A surface built almost entirely of β-strands poses an awkward chemical problem: greasy side chains lie right beside polar ones and backbone amides, and a binder has to cover the former without stranding the latter. Here that surface belonged to a transporter from the Pseudomonas syringae group, possibly a single domain of it, and the binder was a nanobody. Every structure and every effect on binding that I describe came from computation, with nothing measured at the bench.

The target sequence was: MKWYPILGVFTLAIMVGANAADKVEVSNLTVTDTASGKIHYIQGTAHNVSGAPLGFVALTFKLYDSEDNVVGNALAVGQGIGTNENYKFSTGTTLEFSRVELSSIETQ

The starting nanobody was: QLQLVESGGGLVQAGGSLRLSCTASGSIYAMGWFRQGPGKEREFVAYIFWKDGSTYYADSVKGRFTISRDNAKNTLYLQMNSLKSEDTAVYYCAAILSGPIPEDVWGKGTRVTVSS

Predicted starting complex, target first:
Amino acid sequence: MKWYPILGVFTLAIMVGANAADKVEVSNLTVTDTASGKIHYIQGTAHNVSGAPLGFVALTFKLYDSEDNVVGNALAVGQGIGTNENYKFSTGTTLEFSRVELSSIETQ
Amino acid sequence: QLQLVESGGGLVQAGGSLRLSCTASGSIYAMGWFRQGPGKEREFVAYIFWKDGSTYYADSVKGRFTISRDNAKNTLYLQMNSLKSEDTAVYYCAAILSGPIPEDVWGKGTRVTVSS
């Protein structure tokens, strides 16, 4: 299992979406690989702190190379996350990257 | 391996309409549209869950945009009405495919320009 250095993962404050940071807290952001190293899984926990059920959560990630160029995006979506519940997300990509950053949270 | 093919972008006057489409190969869990305007970050537009048909929209497009799907053609649509200059962006189709290990796929984007 390969571990990516996650620079800027704790920059959760860079995300300025209306209501997003007040409704969902993302933690334990990690990257794990398949044994072949061809698929990279972006994993973590989205905690519903909104005080109400959320019908929809979408997390968008930016993927960077070692020179901080954006090489792509990744997306995780969850449905029906109850009050104070956790959604443990895992999304796979075949893109090669050195760093991942949570760029937006959409809730409804 | 996995393919999303977008179409329907173009130049349109404010108040006009466009319909975007996106065809996927493979089994779909959910699909939607994101957009990136000049100098902006990519933002959510609309999303649909394939099995139950549940839809979700960004506040900025509610009442003007309609997301829909055609299961037989494995195709996602976005009907965009009452277009505004603020809707100018590259529109991206995004899918989460069904399978034992979910995988997200993005299209290359289709440009929409709304002129005043």
């Amino acid at each position: 299992m390969k571990w990516y250095p996650i620079l800027g993962v704790f920059t959760l404050a860079i995300m300025v979406g209306a209501n997003a940071a007040d409704k969902v807290e993302v933690s334990n952001l990690t990257v794990t690989d398949t044994a072949s190293g061809k698929i990279h899984y972006i994993q973590g926990t989205a905690h519903n702190v909104s005080g109400a059920p959320l019908g929809f959560v979408a997390l968008t990630f930016k993927l960077y190379d070692s020179e901080d160029n954006v090489v792509g995006n990744a997306l995780a979506v969850g449905q029906g996350i109850g009050t104070n519940e956790n959604y443990k997300f895992s999304t796979g990509t075949t893109l090669e990257f050195s760093r991942v950053e949570l760029s937006s949270i959409e809730t409804q | 391996q996995l393919q999303l093919v977008e179409s329907g972008g173009g130049l349109v006057q404010a108040g006009g309409s466009l319909r975007l489409s996106c065809t996927a190969s493979g089994s779909i869990y959910a699909m939607g549209w994101f957009r990136q305007g000049p100098g902006k970050e990519r933002e959510f537009v609309a999303y649909i869950f394939w099995k139950d048909g549940s839809t979700y929209y960004a506040d900025s497009v509610k009442g003007r945009f309609t997301i829909s799907r055609d299961n037989a053609k494995n195709t996602l649509y976005l009907q965009m009405n009452s277009l505004k200059s603020e809707d100018t962006a590259v529109y991206y189709c995004a899918a989460i495919l069904s399978g034992p290990i979910p995988e997200d796929v993005w299209g290359k984007g289709t440009r929409v320009t709304v002129s005043s």

Numbering runs sequentially along each chain, without any antibody scheme. In the starting model, the binder's Y47 and F49 lay against the target's F56 and V77, binder F34 and W106 covered target L75, and binder E41 formed a salt bridge with target K62. Each candidate carried edits to the best nanobody so far, which I call the parent sequence.

The first candidate was Y47K+F49H, and its predicted affinity was far lower. In the parent sequence, these two aromatic residues together covered target F56, L75, V77 and Q79. The edited nanobody could not be placed reliably on the target. Putting polar groups over a largely nonpolar patch was a plausible cause, though neither edit could be blamed alone.

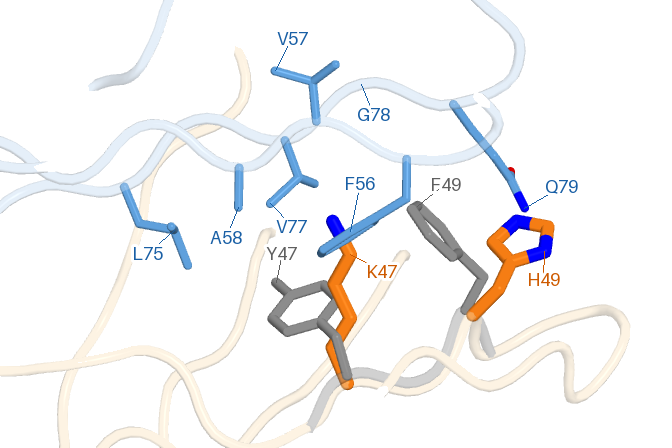
Y47K+F49H is overlaid on the parent's pose near target F56, L75, V77 and Q79, with old side chains gray, new ones orange and target residues blue. Dashes in these pictures mark polar contacts in a single prediction; the discussion ignores those that don't recur across predictions.

F49E+I101L was computed to be strongly unfavorable. Binder F49 had rested on target F56, V77 and Q79, and binder I101 on target Y41. No trustworthy pose emerged afterward. Exchanging a phenyl ring for a carboxylate was chemically the more drastic edit, which made it the likelier culprit.

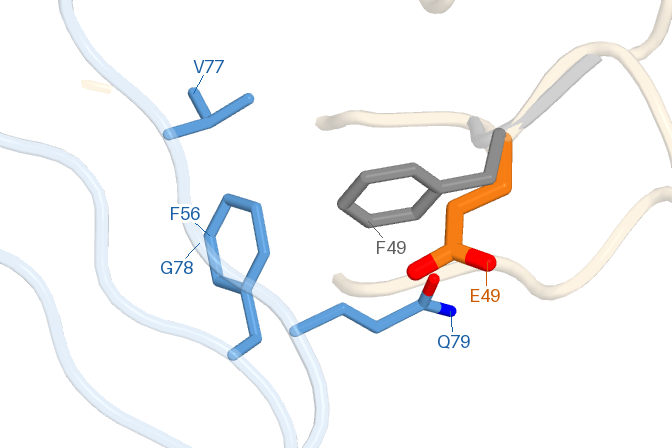
F49E is overlaid on the parent's pose beside target F56, V77, G78 and Q79.

With S54G+Y56H, predicted affinity was lower. Binder S54 had only grazed target Q79, and glycine made no lasting contact. Binder Y56 had hydrogen-bonded to the backbone of target G55 while lying against G55, F56 and Q108. Histidine kept target F56 and found a hydrogen bond to Q79, but that apparently did not repay the loss of the rest.

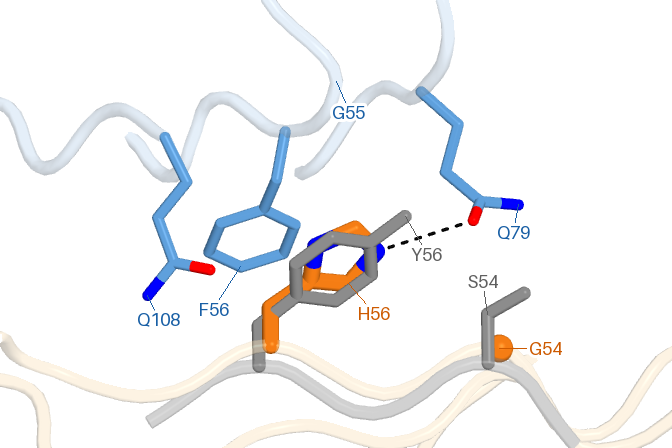
S54G+Y56H is shown with target G55, F56, Q79 and Q108.

Next came Y47V, which was computed to be favorable. The tyrosine had touched target F56, L75 and V77, whereas valine reached only F56, and binder I96 gained a contact with target A76. So a residue could touch less and still serve better, perhaps because a compact nonpolar side chain let its neighbors settle closer. This candidate became the parent sequence.

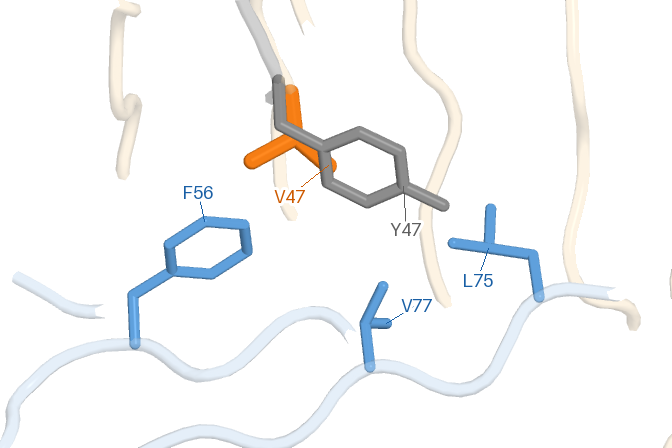
Y47V is shown beside target F56, L75 and V77.

P102Y left predicted affinity essentially unchanged, and it was not kept. Proline and tyrosine both made a backbone-to-backbone hydrogen bond with target G92. A contact made through the main chain can be quite indifferent to the side chain, and that seemed to be the case here.

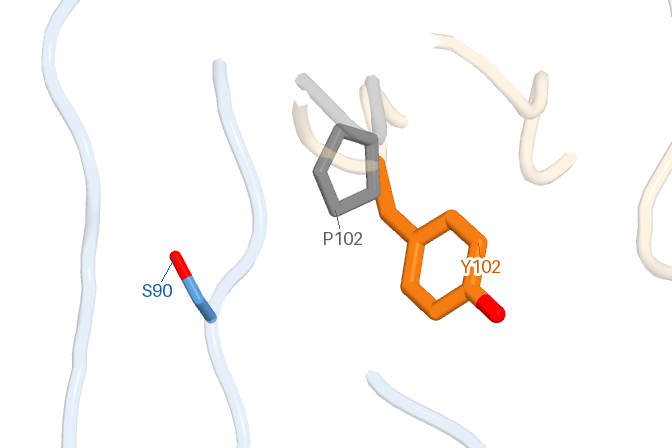
P102Y is shown with target S90.

For E103T+D104S, predicted affinity was higher. Binder position 103 leaned on target G92 before and after. Serine at 104 preserved the aspartate's hydrogen bonds to target T91 and the backbones of L75 and G92, added another to the G92 backbone, and shifted its packing from A74 to L75. Neutral hydroxyls probably cost less to strip of water than carboxylates, although the two contributions could not be separated. Both edits entered the parent sequence.

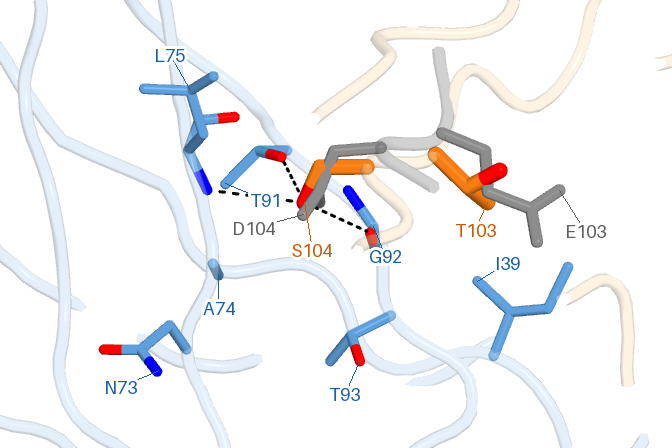
E103T+D104S is shown among target A74, L75, T91 and G92.

I101R was computed to be about neutral. Arginine lay against target Y41 just as isoleucine had, so its positive charge brought no evident new interaction. The parent sequence stayed as it was.

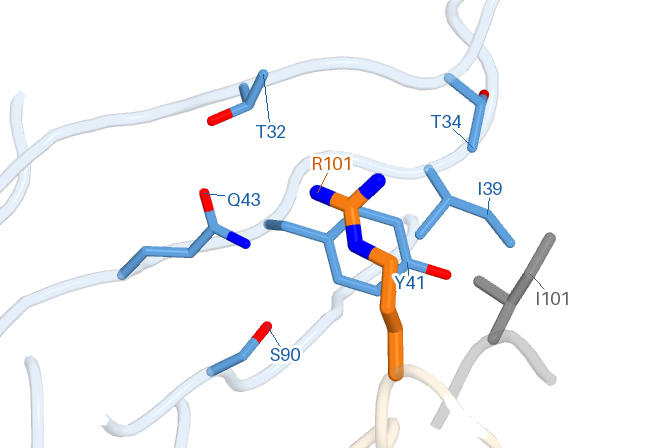
I101R is shown near target I39, Y41, Q43 and S90.

The candidate F49R+Y56M+S104M had a much lower predicted affinity. Arginine hydrogen-bonded to target Q79 but abandoned F56 and V77. Methionine at 56 touched target F56 and E106 through Q108 without the bond to G55, and methionine at 104 lost the bonds to target L75 and T91. The whole nanobody shifted, gaining some contacts while separating binder F44 from target F56 and binder W106 from target L75. The damage appeared to be spread across the interface.

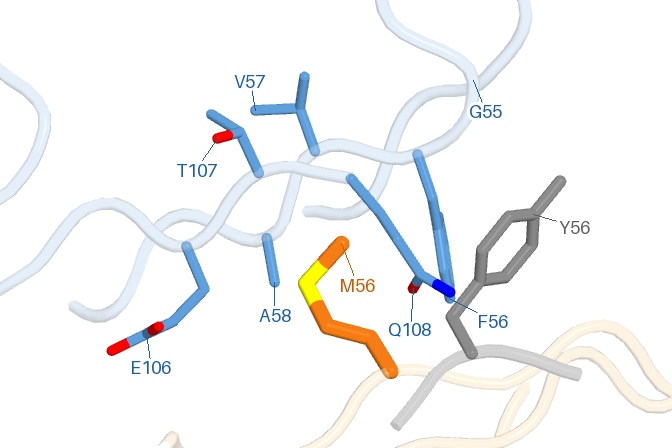
Y56M is shown with target G55, F56, E106, T107 and Q108.

V47I+P100M+I101Y made little difference to predicted affinity and was set aside. Isoleucine at 47 kept target F56 and also reached V77, binder position 100 stayed free of any stable contact, and tyrosine at 101 took over the contact with target Y41. Unless opposing effects cancelled, these positions had some latitude.

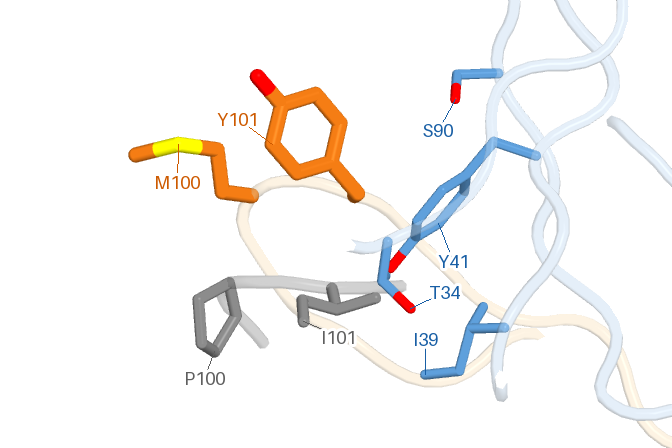
P100M+I101Y is shown near target T34, I39, Y41 and S90.

The single edit F49Q was computed to be unfavorable. Glutamine stayed against target Q79 and even hydrogen-bonded to it, but the ring's contacts with target F56 and V77 disappeared. Because nothing else was edited, this suggested that the nonpolar coverage was worth more than the new hydrogen bond.

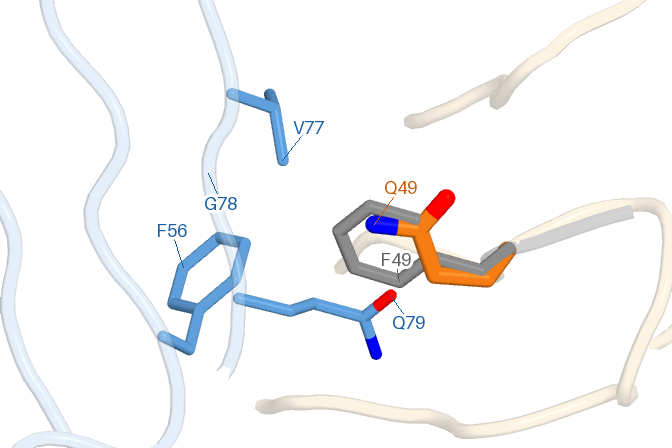
F49Q is shown beside target F56, V77, G78 and Q79.

Predicted affinity was also lower for F49E on its own. Glutamate retained only the contact with target Q79, letting go of F56 and V77. Since neutral glutamine had suffered too, the missing hydrophobic surface offered a simpler explanation than charge alone.

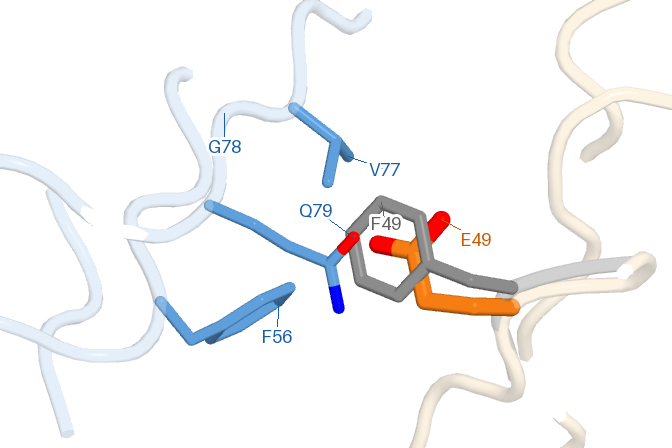
F49E is shown with target F56, V77, G78 and Q79.

Then came S54N+I101R+P102L, and predicted affinity was higher. Where serine had only brushed target Q79, asparagine hydrogen-bonded to it. Arginine kept target Y41 and added a hydrogen bond to S90, while leucine maintained the backbone bond to target G92. Elsewhere, binder D52 and Y56 engaged target Q79, and binder F49 reached target G78. I101R alone had been neutral, so the gain presumably needed at least one of its companions. All three were carried into the parent sequence.

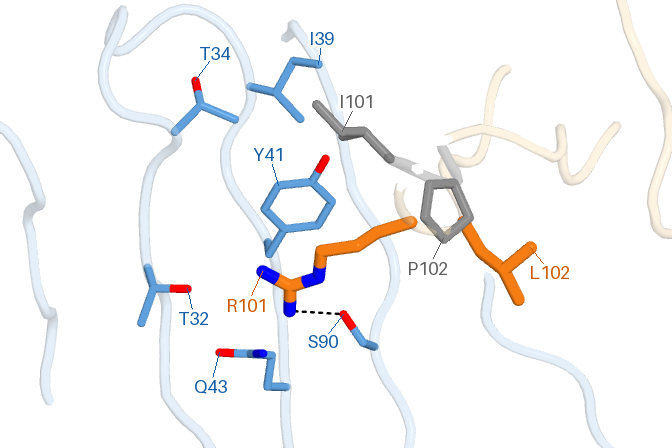
I101R+P102L is shown near target I39, Y41, Q43 and S90.

R101I+L102P+T103E, which restored three starting residues, was computed to be unfavorable. Isoleucine touched target Y41 and S90 but could not supply arginine's hydrogen bond to S90. Binder positions 102 and 103 kept their contacts with target G92. The lost bond or the returning negative charge may have mattered, but this candidate could not distinguish them.

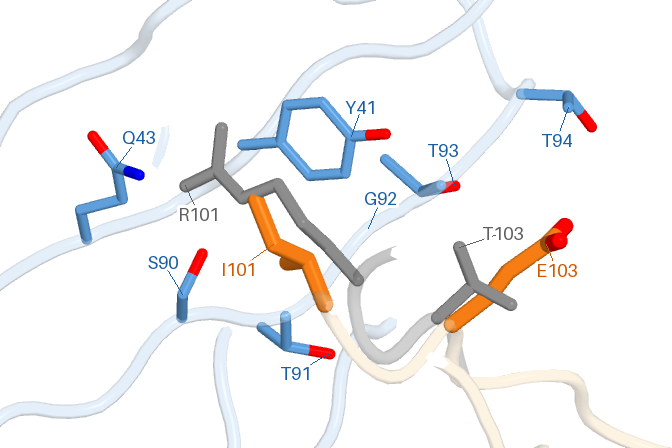
R101I+T103E is shown among target Y41, S90, T91 and G92.

With F49R+I96L+S104I, predicted affinity was far lower. In the parent sequence, binder F49 covered target F56 and V77 through Q79, binder I96 lay along target L75 through V77, and binder S104 hydrogen-bonded to target L75, T91 and G92. The candidate's placement was too uncertain to read new contacts from, so I can only infer that disturbing all three sites was too much.

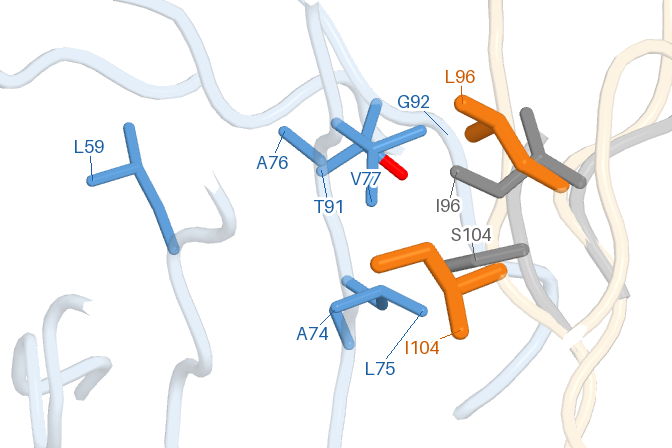
I96L+S104I is overlaid on the parent's pose near target L75, A76, V77, T91 and G92.

A30L+I96H+R101M was computed to be highly unfavorable. Leucine made a fuller contact with target V77 than alanine had, but histidine merely skimmed target L75 and T91, giving up isoleucine's seat on L75, A76 and V77. Methionine kept target Y41 without the bond to S90. Binder F49 also lost target G78, and binder D52 its bond to target Q79. A polar ring on a nonpolar stretch was a reasonable suspect, though never tested alone.

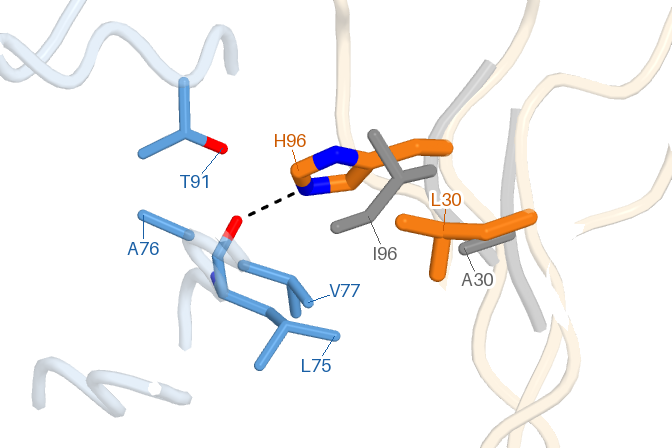
A30L+I96H is shown with target L75, A76, V77 and T91.

F49N+D52T gave a much lower predicted affinity. Asparagine surrendered the ring's broad footprint for a faint touch on target Q79, and threonine lost the aspartate's hydrogen bond to that same residue. Binder N54 and Y56, although unedited, lost their bonds to target Q79 as well, suggesting that this group of contacts depended on one another.

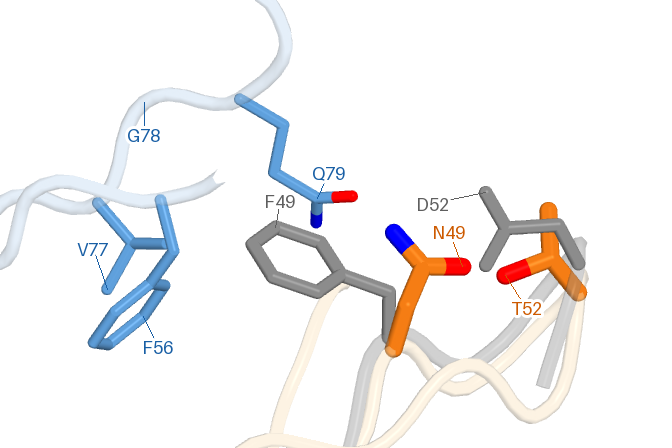
F49N+D52T is shown beside target F56, V77, G78 and Q79.

The best design overall therefore carried Y47V+S54N+I101R+P102L+E103T+D104S. Its predicted affinity was far higher than that of the starting nanobody, and its interface was modelled with confidence.

Its sequence was: QLQLVESGGGLVQAGGSLRLSCTASGSIYAMGWFRQGPGKEREFVAVIFWKDGNTYYADSVKGRFTISRDNAKNTLYLQMNSLKSEDTAVYYCAAILSGPRLTSVWGKGTRVTVSS

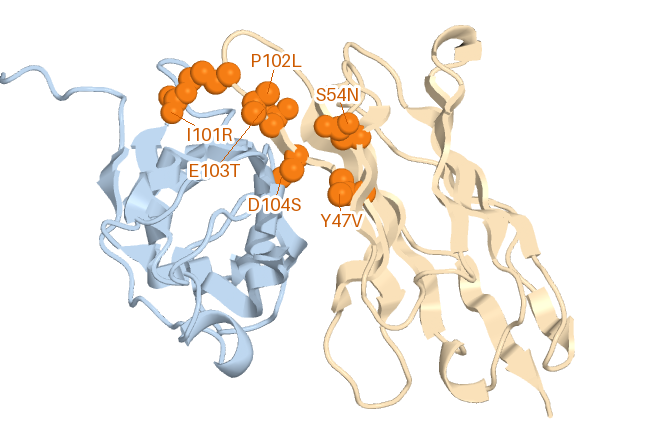
The final complex is shown with the target pale blue, the binder pale orange and the side chains that differ from the start as orange spheres.

So what did this target want? Over its F56, L75 and V77, the predictions favored nonpolar cover: phenylalanine at binder position 49, a compact aliphatic residue such as valine at 47 and, on less direct evidence, isoleucine at 96. Binder F34, F44 and W106 completed that cover, and binder E41 paired with target K62, though none of these was varied.

Around that center, the predictions favored hydrogen-bonding side chains, mostly judged in combination. Binder D52, N54 and Y56 gathered on target Q79, with the tyrosine also holding the backbone of target G55. Small neutral hydroxyl residues at binder 103 and 104 suited the region around target T91 and G92. Binder 101 accepted several side chains against target Y41, with arginine also able to bond to S90, and binder 102 worked through its backbone.

The clearest thing to avoid was a polar or charged replacement for binder F49. Candidates with histidine at 56 or 96, or a bulky nonpolar residue at 104, were also disfavored, always in company with other edits. Above all, the predictions favored adding hydrogen bonds around the hydrophobic center while keeping that center covered.